# Editing a minibinder against a Morganella DUF551 protein

The target is a DUF551 domain-containing protein from Morganella, possibly just one domain of it.

Target sequence: MQNRISHIEPQRDEYGFWSHPEIPAMEAPDEVKAWLNENNLEYGRTNLEDDLNSDDPAWVAYFENGNPDCSLWQPTPPAGDGWIMAWITDTDDGPACVWVRYKD

Starting minibinder: GKLTKEHYKAIVKGVRRRLVPIFFPNLKPLYLPDEPGGTRYYPKLPASPEAQRAYAEAFKEAVQEDKARLERELA

Structure prediction before any mutation:
């Protein structure tokens, strides 16, 4: 179990992507699941494609114009309190923001 | 004609799947638990600004080419 993860203001790159420096690099879903369980965390996900209307400038820039740049997008946290931004990455379905929070 | 939201999403997905292995052959995608079928998350890797810009330009060009092709097919 690692030290309690801090809320950190994202230092997003020029394309709007970011990874929390206290969160380990992981690849497999079982690895992520084990890490969440070891630290008593749950995760949430916000997708740019659903978070914004298709006429929003950030949506248009990414999907219509093909600019792989989500810097204008401010991801909406999931419902509830205590969400810590974990990373903003590109995905098959466009940019996504993953959040974690401590369970009770 | 006019492309729908779903057309644009399909174009972007196809372009990314073609270009990521070319520009970032060592990138290992992340998968999250409890996502049946699995969405590939492309974690930010340290890459030169040159590589990122080359990818961005290729991505934009490919999206525009696929957009034009699909518009012709729908006309």
């Amino acid at each position: 179990m690692q030290n309690r993860i801090s809320h950190i203001e994202p230092q997003r790159d020029e394309y709007g992507f970011w990874s929390h420096p206290e969160i380990p690099a992981m690849e497999a879903p079982d690895e992520v699941k084990a890490w969440l369980n070891e630290n008593n965390l749950e995760y949430g996900r916000t997708n740019l494609e659903d978070d914004l209307n298709s006429d929003d400038p950030a949506w248009v820039a990414y999907f219509e114009n093909g600019n792989p740049d989500c810097s204008l997008w401010q991801p909406t946290p999931p419902a509830g309190d205590g969400w810590i931004m974990a990373w903003i990455t590109d995905t098959d379905d466009g940019p996504a923001c993953v959040w974690v929070r401590y369970k009770d | 004609g006019k492309l729908t939201k779903e057309h644009y999403k399909a174009i972007v997905k196809g372009v990314r799947r073609r270009l990521v292995p070319i520009f970032f052959p060592n990138l290992k995608p992340l998968y999250l638990p409890d996502e049946p079928g699995g969405t590939r998350y492309y974690p930010k890797l340290p890459a030169s600004p040159e590589a990122q810009r080359a990818y961005a330009e290729a991505f934009k060009e490919a999206v525009q080419e696929d957009k034009a092709r699909l518009e012709r097919e729908l006309a």

All structures and binding outcomes here are computed by a model, and none is measured.

## R16E and Y41D

Binder Arg16 forms a salt bridge with target Asp90 and hydrogen-bonds to Tyr62 and the backbone of Thr91 and Asp92. Binder Tyr41 hydrogen-bonds to target Arg45 and rests on Thr91 and Val98. The predicted binding outlook for R16E with Y41D is neutral, so neither is kept.

Glu16 still bonds to target Tyr62 but puts a like charge near Asp90, while Asp41 pairs with target Arg45. A gain may offset a loss, or neither change may matter much.

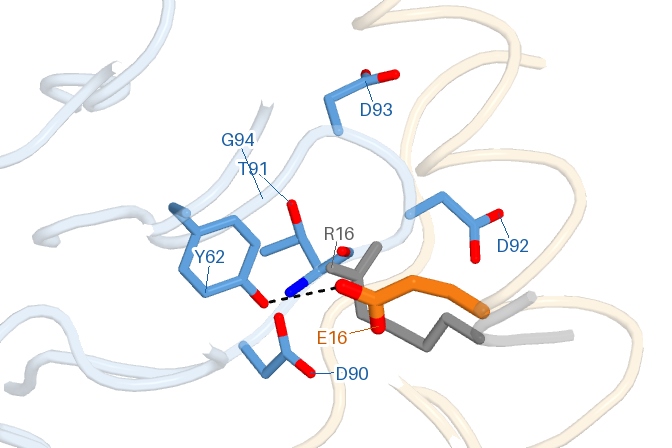
R16E beside target Tyr62, Asp90 and Asp92, with the old side chain gray, the new one orange and target residues blue. Throughout, dashed lines are the polar contacts of just the one model drawn; only those that persist from model to model count as bonds in the text.

## Y41F and Y55R

Y41F removes the hydroxyl from the binder ring next to target Arg45, and Y55R replaces a second-helix tyrosine lying on target Pro68. The modelled interaction suffers, and the starting sequence remains the working design.

Phe41 packs well but loses the hydrogen bond, and Arg55 only grazes Pro68. Either loss could be responsible.

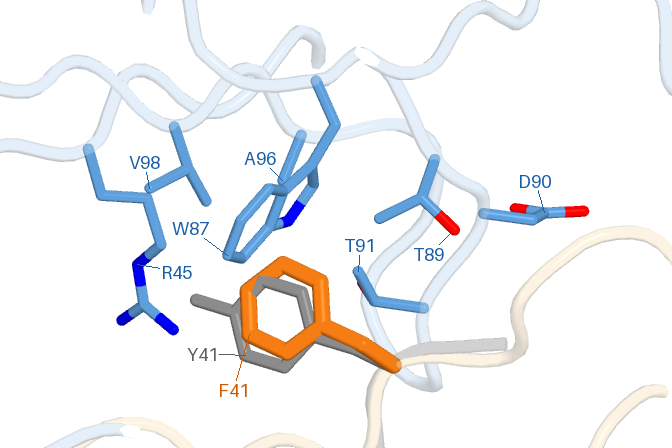
Y41F among target Arg45, Thr89, Thr91 and Val98.

## Q52K and Q64L

In the binder's second helix, Gln52 lies against target Tyr15 and Gln64 brushes target Asn65. The mutant carrying Q52K and Q64L matches the working design in predicted binding and is set aside.

Lys52 adds a salt bridge to target Glu14, and Leu64 settles against Asn65. Exposed charge pairs often earn little, because water already satisfies both partners.

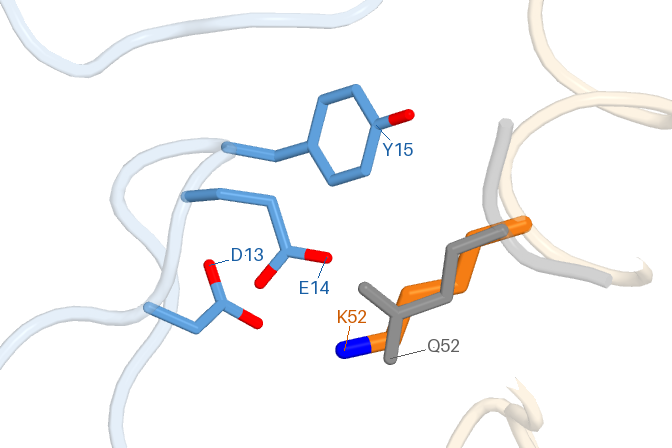
Q52K near target Asp13, Glu14 and Tyr15.

## Y8K and Q52R

Binder Tyr8, in the first helix, rests on target Phe63 and Glu64, and Gln52 on target Tyr15. If Y8K and Q52R are introduced, the computed verdict is no change, and the working design stands.

Lys8 trades Phe63 for contact with target Trp59 and a salt bridge to Glu64. Arg52 simply stays on Tyr15. Position 8 apparently can do without a ring.

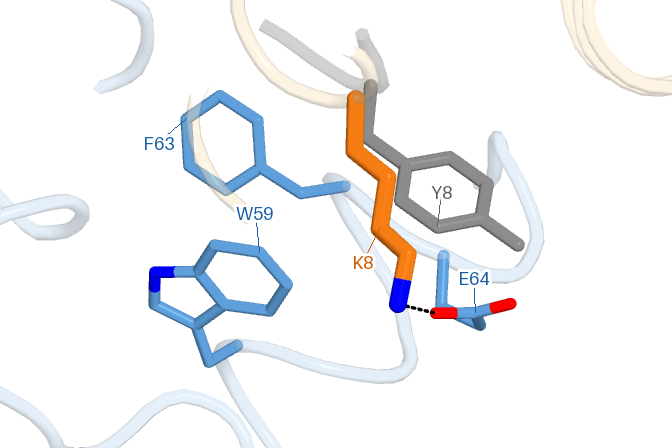
Y8K beside target Trp59, Phe63 and Glu64.

## V12E and R17Q

Binder Val12 sits against target Tyr62 and Phe63, while Arg17 pairs with target Asp92. With V12E and R17Q, the predicted grip loosens, and both are dropped.

Glu12 hydrogen-bonds to Tyr62, but Gln17 hardly reaches Asp92. Placing a carboxylate against aromatic rings may be costly, as may removing positive charge beside an acidic loop.

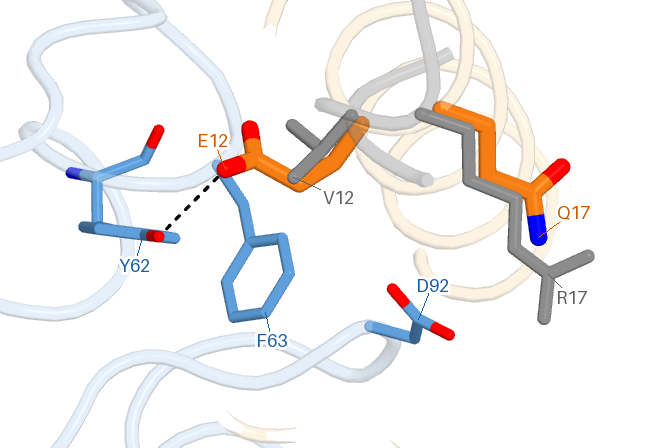
V12E and R17Q with target Tyr62, Phe63 and Asp92.

## R16I and K28R

R16I replaces the binder arginine bonded to target Tyr62 and the Asp90–Asp92 stretch. K28R changes a loop lysine paired with target Glu27. The predicted binding outlook is positive, and this mutant becomes the working design.

Ile16 merely leans on Asp92, and Arg28 keeps the Glu27 salt bridge. The contacts do not explain the gain. Arg16's bonds may not repay the cost of shedding water, but K28R could also be responsible.

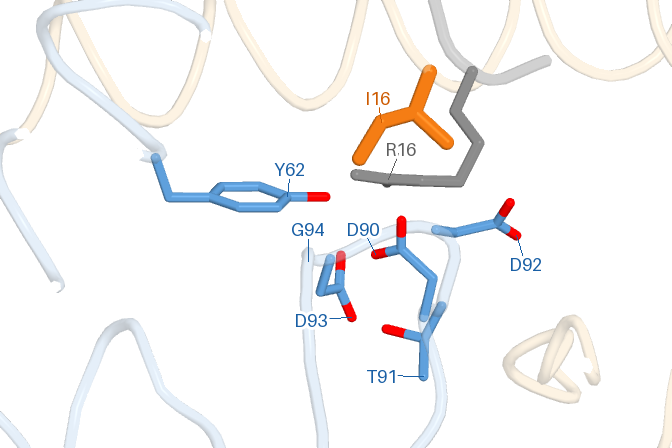
R16I beside target Tyr62 and the Asp90–Gly94 stretch.

## I16R and K44L

I16R puts arginine back where binder Ile16 touches target Asp92, and K44L replaces a loop lysine resting on target Phe17. The computed interaction suffers, so the working design is unchanged.

Arg16 recovers its polar network, and Leu44 spreads across target Phe17, Trp18 and Ser19. More contacts need not mean better predicted binding. The result fits a preference for isoleucine at 16, though K44L prevents a clean test.

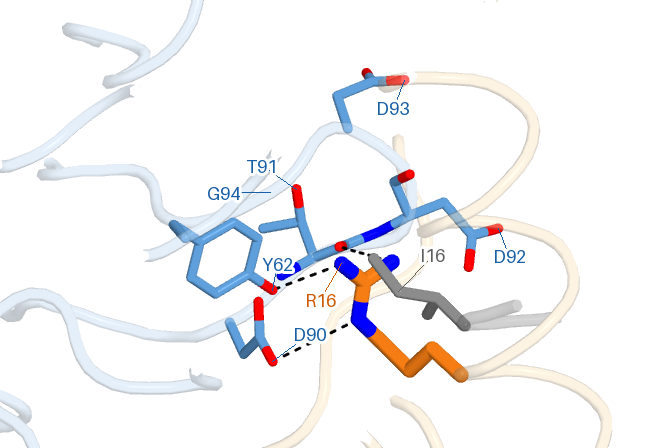
I16R beside target Tyr62, Asp90, Thr91 and Asp92.

## Y8W and Y31T

Binder Tyr8 now touches target Trp59, Phe63 and Glu64. Binder Tyr31 covers target Pro29 and makes a backbone hydrogen bond with Glu27. Carrying Y8W and Y31T, the binder is predicted to perform about as well as the working design, and neither edit is adopted.

Trp8 keeps the same partners, while Thr31 loses the backbone bond and most of its packing. Both positions seem tolerant, unless the effects cancel.

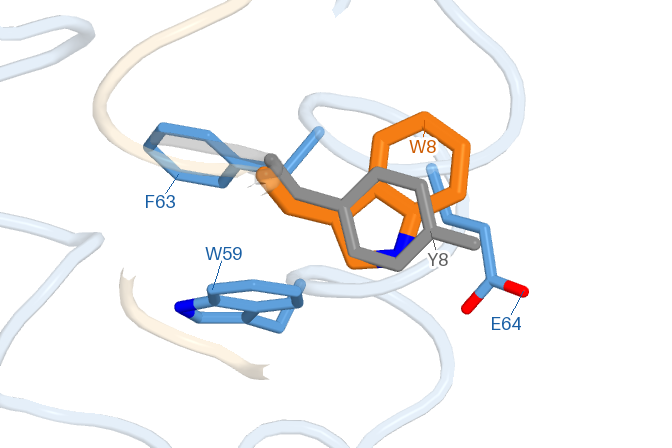
Y8W against target Trp59, Phe63 and Glu64.

## D34L and Y55I

Binder Asp34, in the long loop, only skims target Tyr43, and Tyr55 rests on target Pro68. With D34L and Y55I, the predicted verdict is impairment, and both are discarded.

Leu34 packs against Tyr43, but Ile55 finds no lasting partner, and binder Arg28 lets go of target Glu27. The new hydrophobic contact seems insufficient to offset these losses.

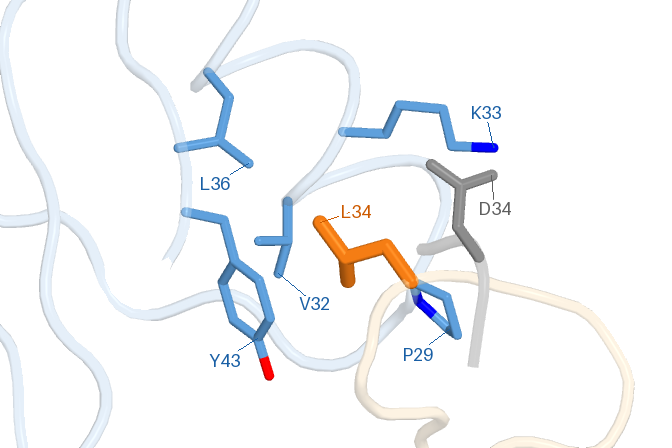
D34L near target Lys33, Leu36 and Tyr43.

## E35D and Q52R

Binder Glu35 forms a salt bridge with target Arg45, and Gln52 lies on target Tyr15. The modelled grip of the mutant with E35D and Q52R tightens, making it the working design.

The shorter Asp35 keeps Arg45, and neighboring Asp34 now pairs with target Lys33. Arg52 holds Tyr15 and gains a salt bridge to target Asp13. Better charge matching is a plausible reason. Q52R lacked that bridge in its neutral showing with Y8K, so it cannot take sole credit.

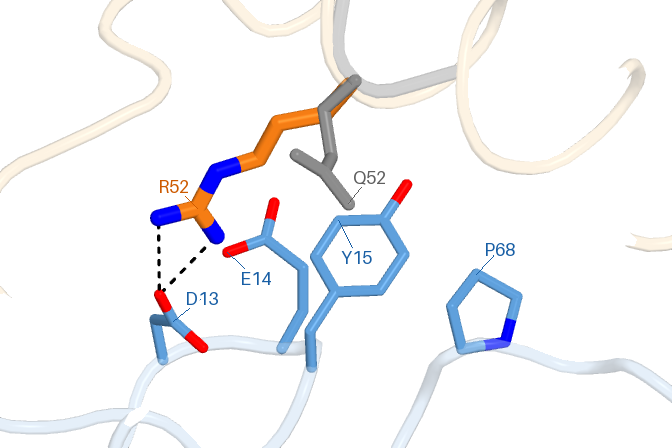
Q52R near target Asp13, Glu14 and Tyr15.

## P33A and P43R

Binder Pro33 nestles against target Val32, Lys33 and Tyr43, with a backbone hydrogen bond to the tyrosine. Binder Pro43 lies loosely near target Ser19, Trp87 and Thr89. The predicted outlook for P33A with P43R is negative, so both prolines stay.

Ala33 retains only Lys33, although Arg43 reaches target Trp87 and the backbone of Pro24. Besides the lost packing, removing prolines probably makes the loop more flexible and costlier to order.

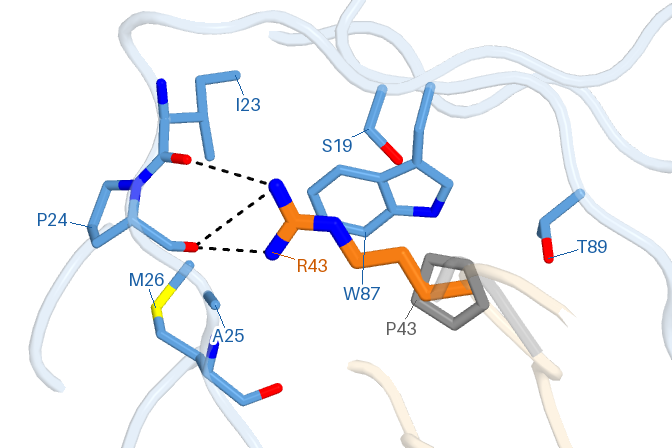
P43R among target Pro24, Trp87 and Thr89.

## K13L and Y55R

Binder Lys13 now bridges target Glu49 and Asp93, while Tyr55 has only a glancing contact with target Pro68. Under K13L and Y55R, the predicted interaction suffers severely, and neither is kept.

Leu13 touches target Asp92 but cannot form salt bridges, and Arg55 pairs with target Asp90. Losing a positive charge among acids is a likely cause, though Y55R also appeared in an earlier setback.

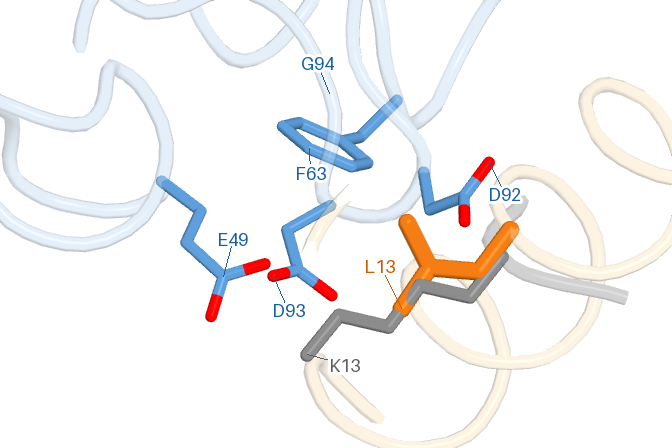
K13L near target Glu49, Asp92 and Asp93.

## Y42R and A56L

Binder Tyr42 runs along target Thr89 to Asp92, making backbone hydrogen bonds, packing on Asp90 and Thr91, and bonding to Asp92. Binder Ala56 sits on target Pro68. The mutant with Y42R and A56L falls far below the working design in predicted binding and is dropped.

Arg42 keeps the backbone bond to Asp90 and adds a salt bridge there, but loses the rest. Leu56 also reaches target Tyr15. The charge pair seems a poor substitute for the ring, and leucine may crowd the helix.

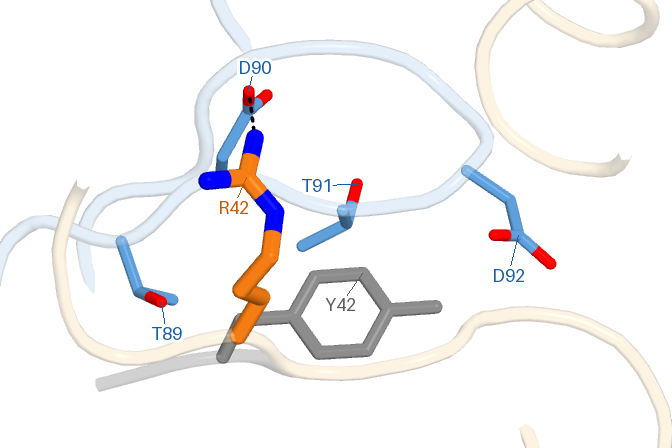
Y42R along target Thr89, Asp90, Thr91 and Asp92.

## Y42R and F59A

Y42R again replaces the binder tyrosine lining target Thr89 to Asp92. F59A trims a second-helix ring lying on target Tyr62, Gly66 and Pro68. The computed verdict is impairment, and the working design stands.

This time Arg42 scarcely meets Thr89, and Ala59 keeps only Pro68. Both sites lose packing, and a repeated setback with Y42R suggests that the tyrosine matters.

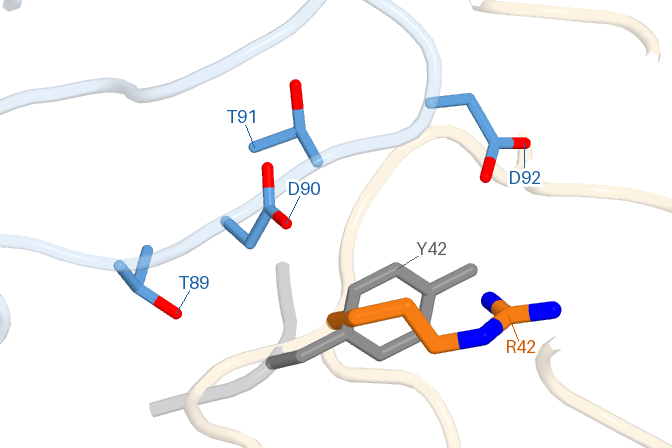
Y42R beside target Thr89, Asp90, Thr91 and Asp92.

## Y55D and A56E

Binder Tyr55 grazes target Pro68, and Ala56 rests on it. With Y55D and A56E, the predicted grip loosens sharply, so neither goes forward.

Asp55 has no stable partner, and Glu56 lies on target Tyr15 and Pro68 with its charge unpaired. Adjacent acids probably suit this acidic target poorly, and aspartate may also weaken the helix.

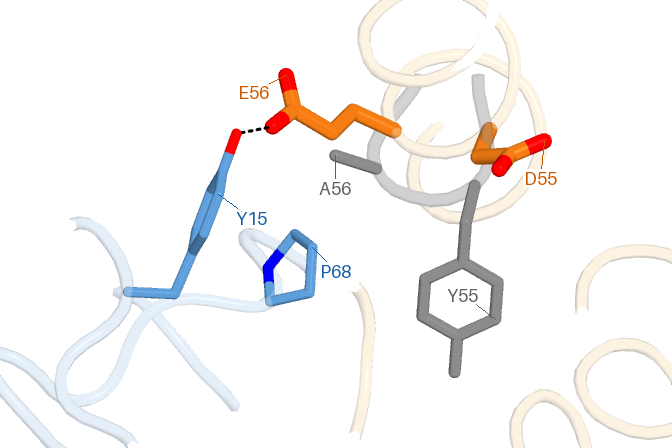
Y55D and A56E near target Tyr15 and Pro68.

## T39N and Y55W

In the binder's loop, Thr39 hydrogen-bonds to target Asp93, while on the second helix Tyr55 skims target Pro68. The predicted outlook for T39N with Y55W is negative, and both are left behind.

Asn39 and Trp55 make much the same contacts, so these do not explain the decline. Elsewhere, binder Lys13 loses its bridge to target Glu49 and Arg28 its bridge to target Glu27, hinting at a shifted fit.

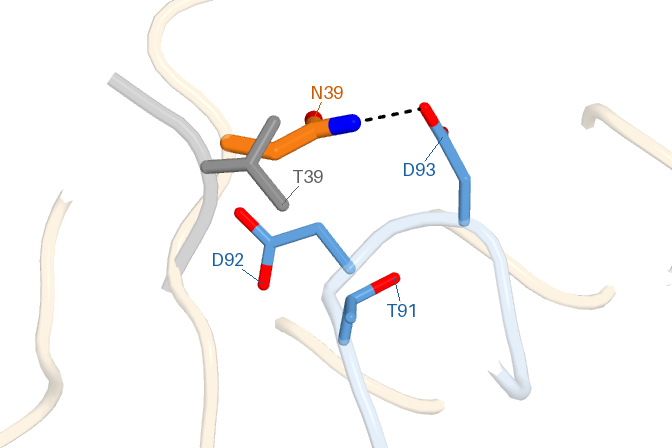
T39N beside target Thr91, Asp92 and Asp93.

## T39K and A56W

T39K replaces the binder threonine bonded to target Asp93, and A56W enlarges the alanine on target Pro68. The modelled interaction suffers, and the working design is retained.

Lys39 pairs with Asp93, and Trp56 spreads over target Tyr15, Phe17, Pro68 and Asp90. Yet binder Val12 parts from target Tyr62, and Lys13 from Glu49. The added bulk may push the binder out of register.

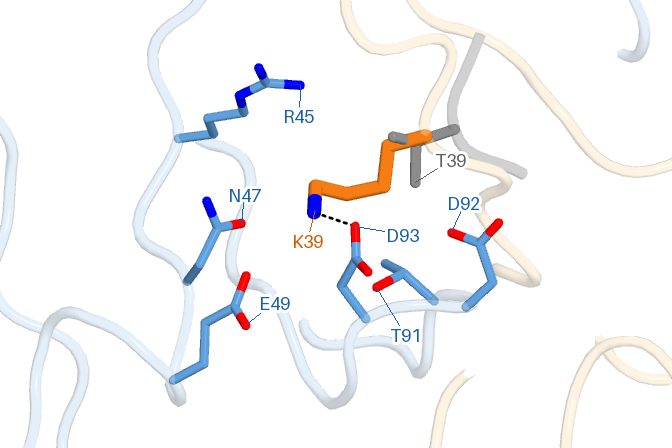
T39K near target Thr91, Asp92 and Asp93.

## What this target wants from a binder

The best design carries R16I, K28R, E35D and Q52R. It is predicted to bind better than the start, with a confidently modelled interface.

Final sequence: GKLTKEHYKAIVKGVIRRLVPIFFPNLRPLYLPDDPGGTRYYPKLPASPEARRAYAEAFKEAVQEDKARLERELA

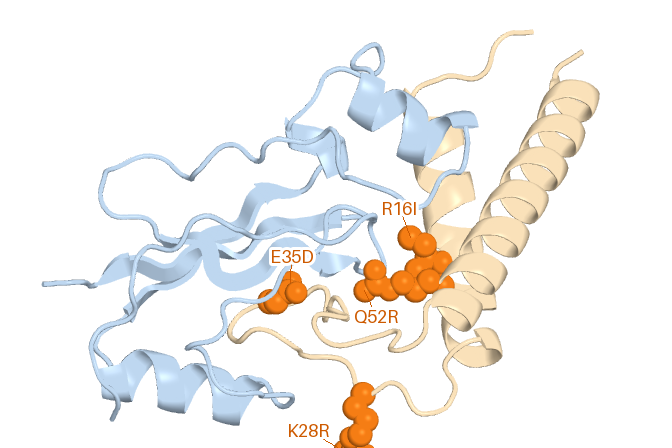
The final complex, with the target pale blue, the binder pale orange and the changed side chains as orange spheres.

Because edits came in pairs, preferences at single positions remain inferences. The predictions favor charges matched to the local surface. Binder Lys13, Arg17, Arg28 and Arg52 meet target Glu49 and Asp93, Asp92, Glu27 and Asp13, respectively. Binder Asp34 and Asp35 answer target Lys33 and Arg45. Position 16 is an exception, since the better designs have isoleucine there despite the nearby acids.

The favored designs also keep their packing. Binder Val12 and Phe59 cover the target's Tyr62–Pro68 region, and Pro33 fits against target Val32 and Tyr43. Binder Tyr42 lines target Thr89 to Asp92, supported by a small polar Thr39. Positions 8 and 31 appear more forgiving.

The predictions argue against acids at binder positions 12, 55 and 56, against removing positive charge at 13 or 17, and against replacing the loop prolines or Tyr42. Every mutant that enlarges Ala56 or replaces Tyr55 fares worse, although Tyr55 makes little contact and may instead support the binder's fold. On this target, extra contacts alone are a poor guide to predicted binding.